Engineer: An aspartate on one helix of our target, a bacterial ABM domain-containing protein, faces the third heavy-chain loop of an antibody Fv.

The target is: MSVLIRFSPPSLTADQYDQAVGRLNEAGVFPADGLDYEICYGSDDNLRVSQVWDTREQLDAFGARLTPILSELGINPGEPEILEVHNVIHRGERG

The starting Fv is: VH: QVQLVQSGAEVKKPGASVKVSCKAFGYTLKYGDIHWVRQAPGQGLEWVGWINPSNGKANYAQKFQGRVTMTRDTSISTAYMELSRLRSDDTAVYYCARYFFLKSLGMIWGQGTMVTVSS VL: DIQMTQSPSSVSASVGDRVTIACRASESIRLAVNWYQQRPGKAPQLLIYAASSLASGVPSRFSGSGSGTDFTLTINSLQPEDFATYYCQQESVLTSTFGGGTKLEIK

Computed backbone of the complex, before any changes:
Amino acid sequence: MSVLIRFSPPSLTADQYDQAVGRLNEAGVFPADGLDYEICYGSDDNLRVSQVWDTREQLDAFGARLTPILSELGINPGEPEILEVHNVIHRGERG
Amino acid sequence: QVQLVQSGAEVKKPGASVKVSCKAFGYTLKYGDIHWVRQAPGQGLEWVGWINPSNGKANYAQKFQGRVTMTRDTSISTAYMELSRLRSDDTAVYYCARYFFLKSLGMIWGQGTMVTVSS
Amino acid sequence: DIQMTQSPSSVSASVGDRVTIACRASESIRLAVNWYQQRPGKAPQLLIYAASSLASGVPSRFSGSGSGTDFTLTINSLQPEDFATYYCQQESVLTSTFGGGTKLEIK
Repeated sequence: MSVLIRFSPPSLTADQYDQAVGRLNEAGVFPADGLDYEICYGSDDNLRVSQVWDTREQLDAFGARLTPILSELGINPGEPEILEVHNVIHRGERG
Repeated sequence: QVQLVQSGAEVKKPGASVKVSCKAFGYTLKYGDIHWVRQAPGQGLEWVGWINPSNGKANYAQKFQGRVTMTRDTSISTAYMELSRLRSDDTAVYYCARYFFLKSLGMIWGQGTMVTVSS
Repeated sequence: DIQMTQSPSSVSASVGDRVTIACRASESIRLAVNWYQQRPGKAPQLLIYAASSLASGVPSRFSGSGSGTDFTLTINSLQPEDFATYYCQQESVLTSTFGGGTKLEIK
């Protein structure tokens, strides 16, 4: 079952997000099996991150690699929301 | 039930090698890094290394570089740690463990494998 | 590798007491600290991750604090089942280091 996870950190800047992505790349986490897409959105120090995953297991594997990286960078991810995906309409598809 | 089950106790002579297995039940092995931690009798915990089962990449504590090899066989859901050139101070219980991010970052440990190195 | 220095090495306390255990990193690790409980003859259990976040199923009498180099684990209102050895751990995506442990004994 496909899932969406939404991270709403108390504080997240673009520089912090870019550092986290850089650390994930260095660790070989990306490209991540089962990650459909990730979107980082918002402004200033209030960025949010949403991801869509093919399975909960793949999200779990990613999250286990993400957690120590965020801790090293001093980023508090907050308590993410995890929701089942009902539908995704990709570019060029009819709704 | 998610579970890690390790191979049985081993008695080895100095200079030999040991290979400990860790079989995963209740989840797909390739979706979770396996950590190895040891504990000598009466002593504290010592991190040995970890392996990413999806691609076989491993990282080892500096103390074990050159003596430890971590591998896996995903077809039988099993991870392995091999320690070579054993000496008496390698006598310890060796644990495998895996983090779960879901459910507020839980952690599951194998039951431990006693490795005794004596002449 | 980062060194984790844990103190005290042992502490005696009574049921109901408040106990604090300290851990110091050899360099700043920001929030990258986990805490574990190990009962005799058992595998360790994760208590705290990311310096202050409770792991699943851990009672609220456990708390963690600190950032940078100095970290503490606090147990409020000690219970009989809390008499165990406690370890801090620095964890990065690449490597990890445990502290030396603190044995908590009943007085």

How do they meet?

Analyst: Nothing here comes from an experiment: structures and binding effects alike are computed. HC and LC mark the antibody's heavy and light chains, each numbered sequentially. That aspartate, target D60, forms a salt bridge with HC R98 and hydrogen bonds with the backbone of HC F101 and L102. HC D33 pairs with target R65, while the LC loops cover target S71 to G74.

Engineer: What does the first step, HC Y31M/G32E/N52R, do?

Analyst: HC Y31 rests against target E57 and Q58, while HC G32 and N52 graze target A61 and R65, respectively. The variant is inferior by the score, so the start remains the parent sequence, our best so far. No reliable pose emerges. Losing the ring may matter, as may placing arginine near target R65.

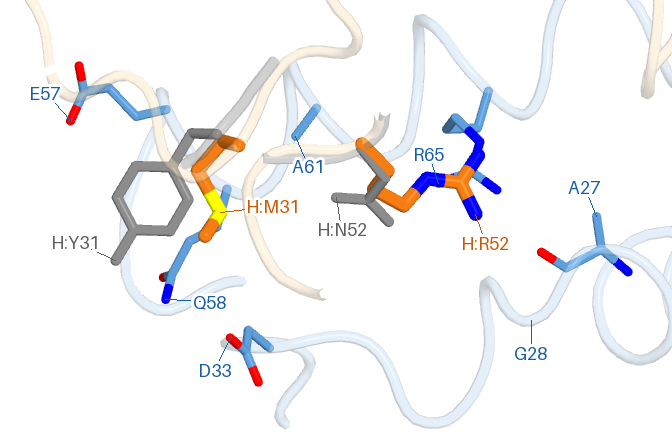
HC Y31M/N52R is overlaid on the parent pose near target E57, Q58 and R65, with old side chains gray, new ones orange and target residues blue. Throughout, dashed lines are the polar contacts of just the one model drawn; the description keeps to bonds found in a majority of the models.

Engineer: And HC Y31R alone?

Analyst: This replaces the same ring on target E57 and Q58. Predicted affinity decreases sharply. The binding geometry is uncertain, but I infer that a charge complementary to E57 cannot replace aromatic packing.

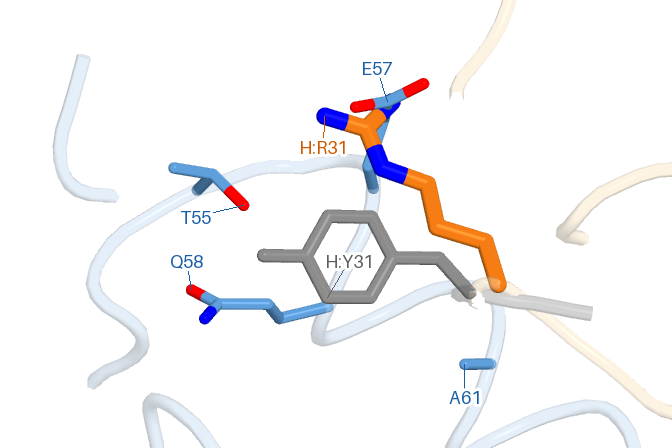
HC Y31R is overlaid on the parent pose beside target E57 and Q58.

Engineer: What about HC K57N/A58T?

Analyst: HC K57 brushes target A27, and HC A58 has no stable contact. The predicted effect is positive, and both substitutions enter the parent sequence. Neither new residue touches the target consistently, so contacts do not explain the gain.

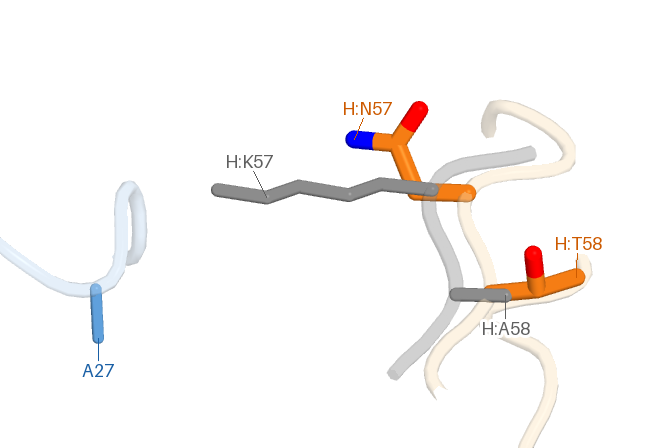
HC K57N/A58T is shown with target A27.

Engineer: How does HC T28L fare with LC V93G?

Analyst: HC T28 hydrogen bonds to target E57 through both backbone and side chain, and LC V93 lies against target A27 and I69. The pair is expected to hurt badly and is dropped. No dependable pose results. Leucine lacks the hydroxyl and glycine the packing surface, so either could be responsible.

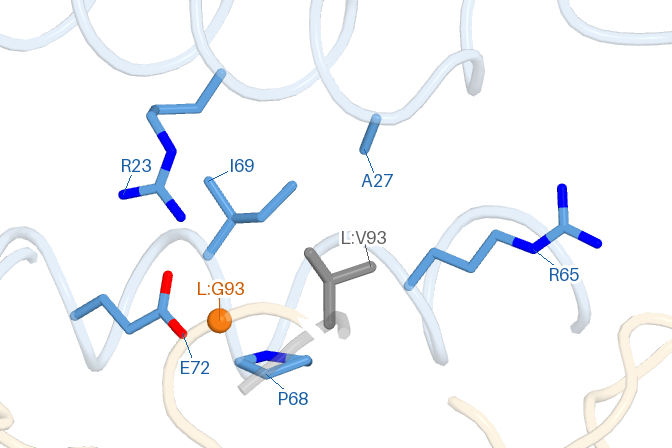
LC V93G is overlaid on the parent pose near target A27 and I69.

Engineer: What happens with HC D33Q/R98N?

Analyst: These residues form the salt bridges to target R65 and D60, respectively. Predicted affinity decreases greatly. The new contacts are unresolved, but neutral amides probably make poor replacements for charged partners.

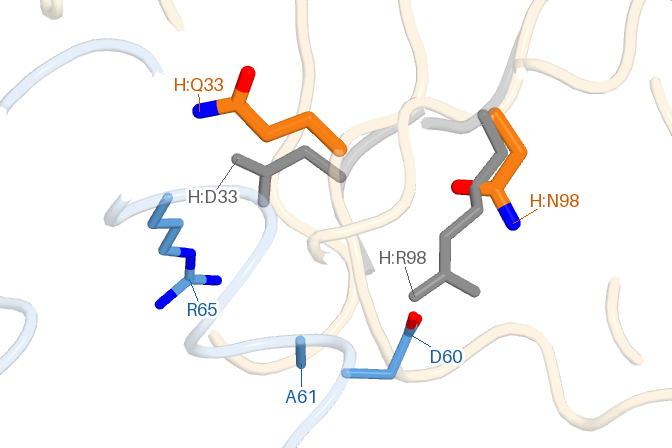
HC D33Q/R98N is overlaid on the parent pose by target D60 and R65.

Engineer: And HC T28Y/Y31Q with LC E91D?

Analyst: HC T28 bonds to target E57, HC Y31 covers target E57 and Q58, and LC E91 skims target P68 and E72. This variant is far inferior by the score. It cannot be placed reliably. Disturbed contacts around E57 are a plausible cause, though the LC substitution may contribute.

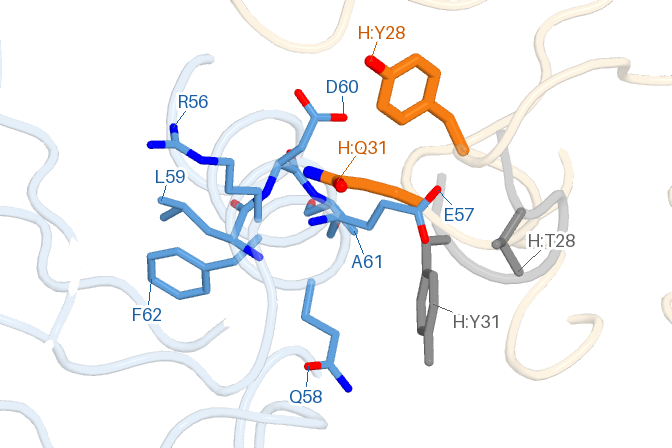
HC T28Y/Y31Q is overlaid on the parent pose near target E57 and Q58.

Engineer: What does HC Y31F with LC A50G give?

Analyst: HC Y31 again starts on target E57 and Q58, and LC A50 just reaches target S71. The predicted effect is strongly negative, with no clear pose. The tyrosine hydroxyl may matter as well as its ring, or glycine may loosen the LC loop.

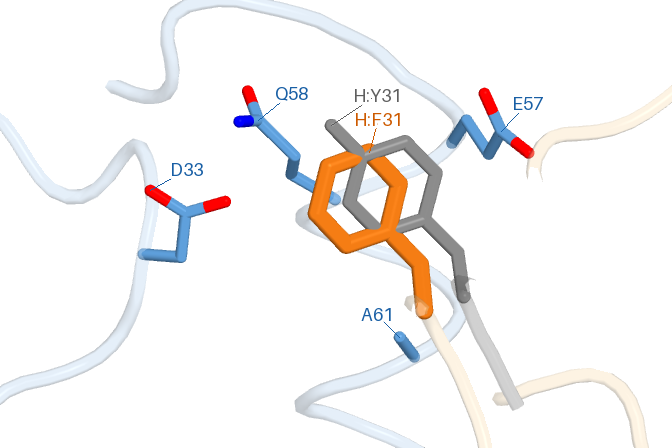
HC Y31F is shown with target D33, E57, Q58 and A61.

Engineer: How about LC Y49P/S92R?

Analyst: LC Y49, a framework residue, leans on target T67, and LC S92 lightly touches target P68 and E72. Together the substitutions are expected to hurt considerably. The arrangement is uncertain, but proline could distort the framework, and arginine may be too large for its spot.

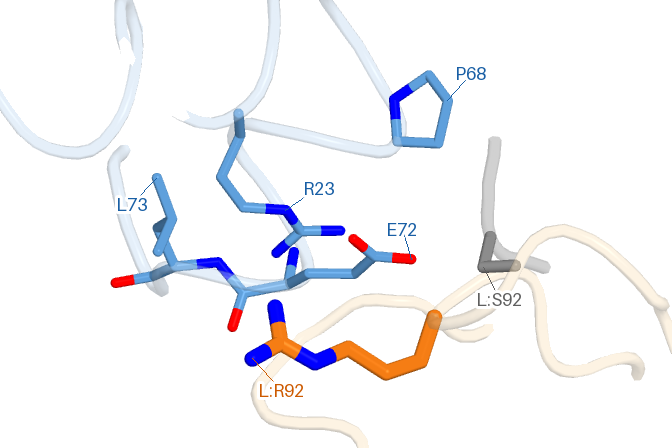
LC S92R is overlaid on the parent pose near target P68 and E72.

Engineer: And LC I29E/S92E?

Analyst: LC I29 grazes target S71 and E72, and LC S92 grazes target P68 and E72. Predicted affinity decreases steeply. Without a trustworthy pose, I can only suggest that the added glutamates repel E72, or that the loop needs isoleucine for its shape.

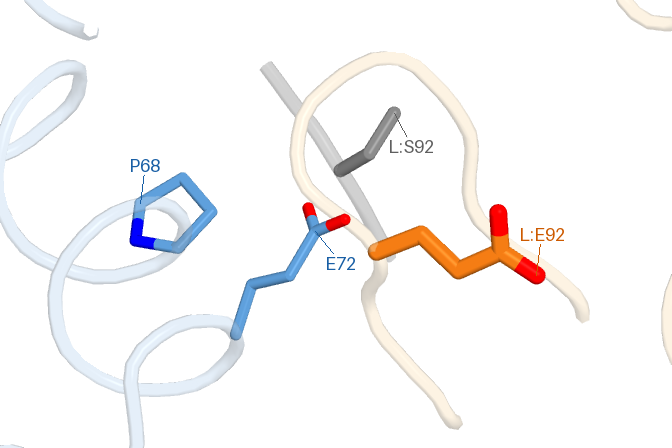
LC S92E is shown beside target P68 and E72.

Engineer: What does LC Y49F do by itself?

Analyst: The tyrosine lying against target T67 loses only its hydroxyl. The result is far inferior by the score and has no settled pose. That suggests the hydroxyl matters, although the packing contact does not explain why.

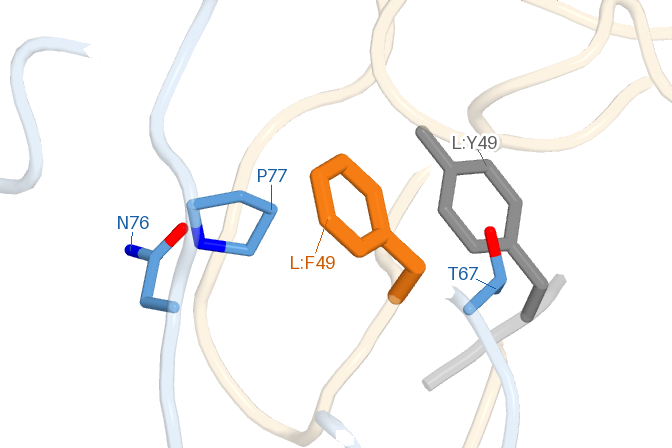
LC Y49F is shown with target T67, N76 and P77.

Engineer: And LC S92Y by itself?

Analyst: The serine sits at the edge of target P68 and E72. This substitution is expected to hurt severely. Its contacts cannot be assigned, but limited room would fit this result and those containing arginine or glutamate here.

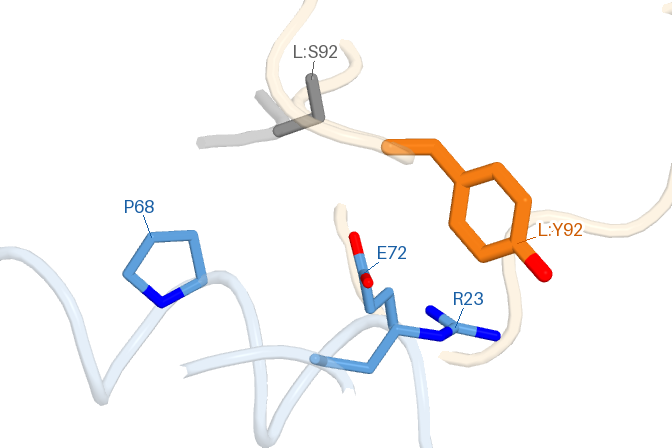
LC S92Y is shown with target R23, P68 and E72.

Engineer: What about HC F100Y with LC A50P/S92M?

Analyst: The old contacts are all faint: HC F100 with target D60, LC A50 with target S71, and LC S92 with target P68 and E72. The predicted effect is heavily negative. No convincing pose appears. Crowding at LC 92 is again possible, but cannot be separated from the other changes.

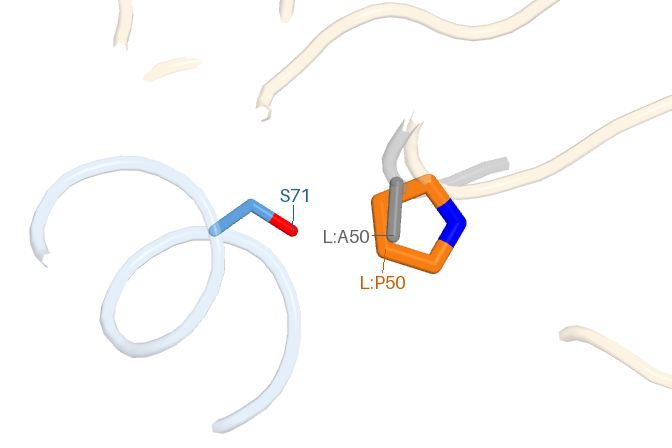
LC A50P is overlaid on the parent pose beside target S71.

Engineer: How does HC T28L do with LC R30H?

Analyst: HC T28 bonds to target E57. LC R30 lies along target E72, L73 and G74, hydrogen bonding to the L73 backbone. Predicted affinity decreases markedly, so the parent sequence still carries only HC K57N/A58T. The pose is unclear, but histidine may fall short of that backbone, and leucine cannot supply threonine's side-chain bond.

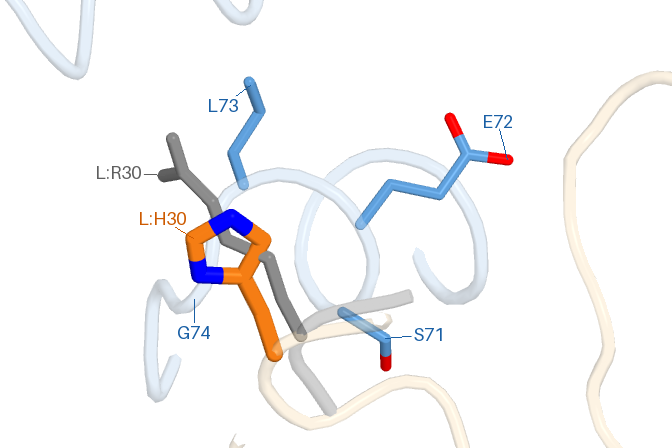
LC R30H is shown with target E72, L73 and G74.

Engineer: What happens with HC L105F?

Analyst: The leucine only just reaches target T67. This variant is superior by the score and becomes the parent sequence. Phenylalanine packs against T67, probably because its broader ring spans a gap that leucine leaves.

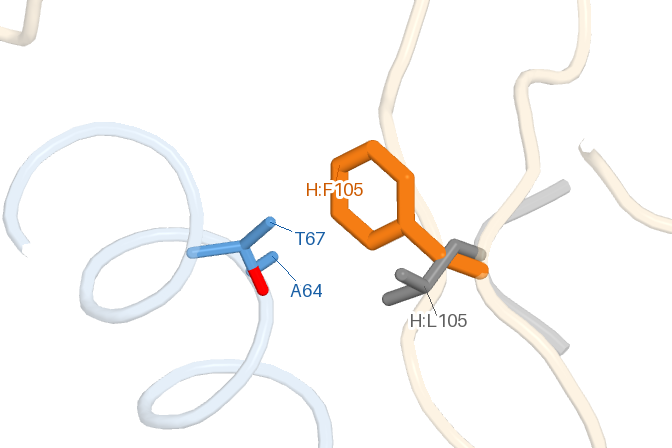
HC L105F is shown with target A64 and T67.

Engineer: And HC Y27N?

Analyst: HC Y27 makes glancing contact with target E57. The substitution is expected to hurt greatly and is not kept. No reliable pose emerges, and so faint a contact explains little. The ring may instead support the loop carrying HC T28 and Y31.

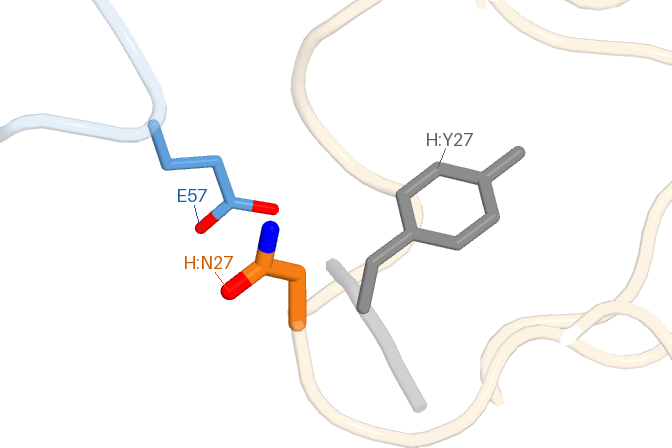
HC Y27N is shown beside target E57.

Engineer: What does HC F105Y with LC E91L/S96A give?

Analyst: HC F105 rests on target T67, LC E91 skims target P68 and E72, and LC S96 has no lasting contact. Predicted affinity increases, and all three join the parent sequence. HC Y105 stays on T67, LC L91 packs against P68, and LC A96 makes no steady contact. LC V93 regains its starting contact with target A27 but loses a backbone hydrogen bond to E72. Leucine plausibly suits the nonpolar proline ring and removes a like charge near E72, though no substitution is isolated.

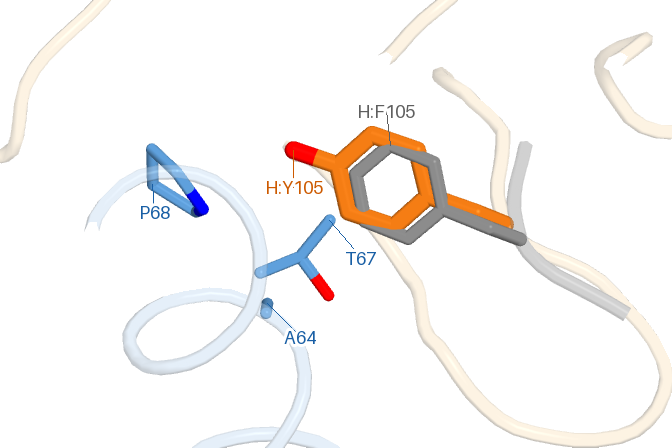
HC F105Y is shown with target A64, T67 and P68.

Engineer: How about HC G32F/L102N/Y105H?

Analyst: HC G32 brushes target A61, and HC Y105 rests on target T67. HC L102 nestles against target R56, L59 and D60, with a backbone bond to D60. The predicted effect is strongly negative, so the parent sequence stands. HC F32 now packs against target E57, D60 and A61, but HC N102 has no stable contact and HC H105 merely grazes R56. HC R98 loses its salt bridge to D60, and HC F101 leaves target I5 and F7. The new packing apparently cannot offset the disruption around D60.

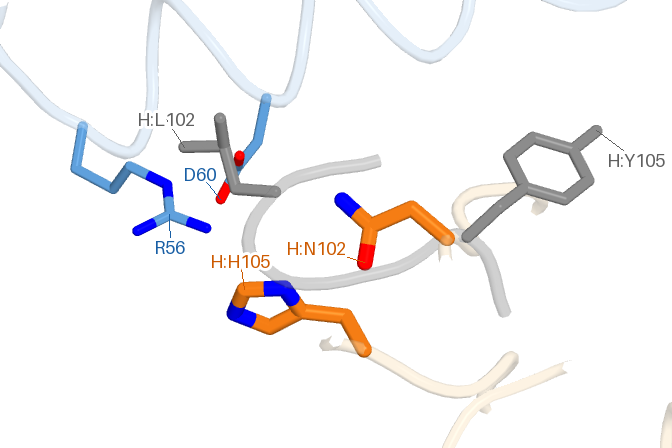
HC L102N/Y105H is shown near target R56 and D60, with the old binder overlaid on the new pose.

Engineer: Which design ranks highest overall?

Analyst: The one carrying HC K57N/A58T/L105Y and LC E91L/S96A. It is far superior to the start by the score, with moderate confidence in its predicted interface.

Its sequence is: VH: QVQLVQSGAEVKKPGASVKVSCKAFGYTLKYGDIHWVRQAPGQGLEWVGWINPSNGNTNYAQKFQGRVTMTRDTSISTAYMELSRLRSDDTAVYYCARYFFLKSYGMIWGQGTMVTVSS VL: DIQMTQSPSSVSASVGDRVTIACRASESIRLAVNWYQQRPGKAPQLLIYAASSLASGVPSRFSGSGSGTDFTLTINSLQPEDFATYYCQQLSVLTATFGGGTKLEIK

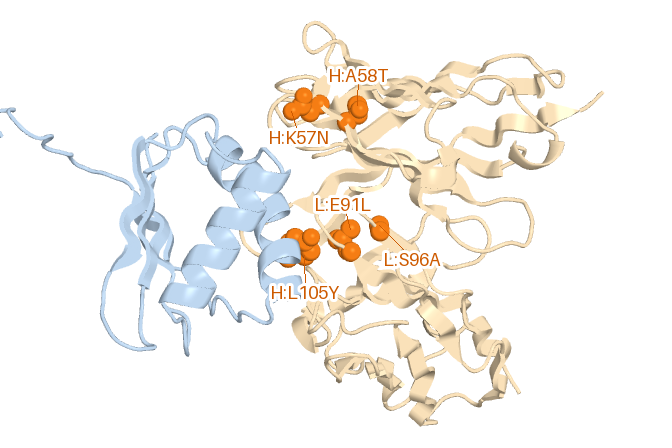
The whole final complex shows the target in pale blue, the binder in pale orange and side chains that differ from the start as orange spheres.

Engineer: So what does this target want from a binder?

Analyst: The predictions favor complementary charges, HC R98 for target D60 and HC D33 for target R65, with hydrophobic HC F101 and L102 packing around D60 and offering it their backbone. Target E57 is paired with a small hydrogen-bonding side chain at HC 28 and tyrosine at HC 31. Target T67 favors an aromatic ring at HC 105 and tyrosine at LC 49. The best design also sets nonpolar LC L91 and V93 against target P68 and I69, while LC R30, L31 and A32 cover target S71 to G74.

The predictions argue against enlarging LC S92, removing the LC Y49 hydroxyl, or trading HC Y27 or Y31 for nonaromatic polar residues. On evidence from combined substitutions only, they also disfavor neutralizing the salt bridges, adding acids near target E72 and making HC 102 polar.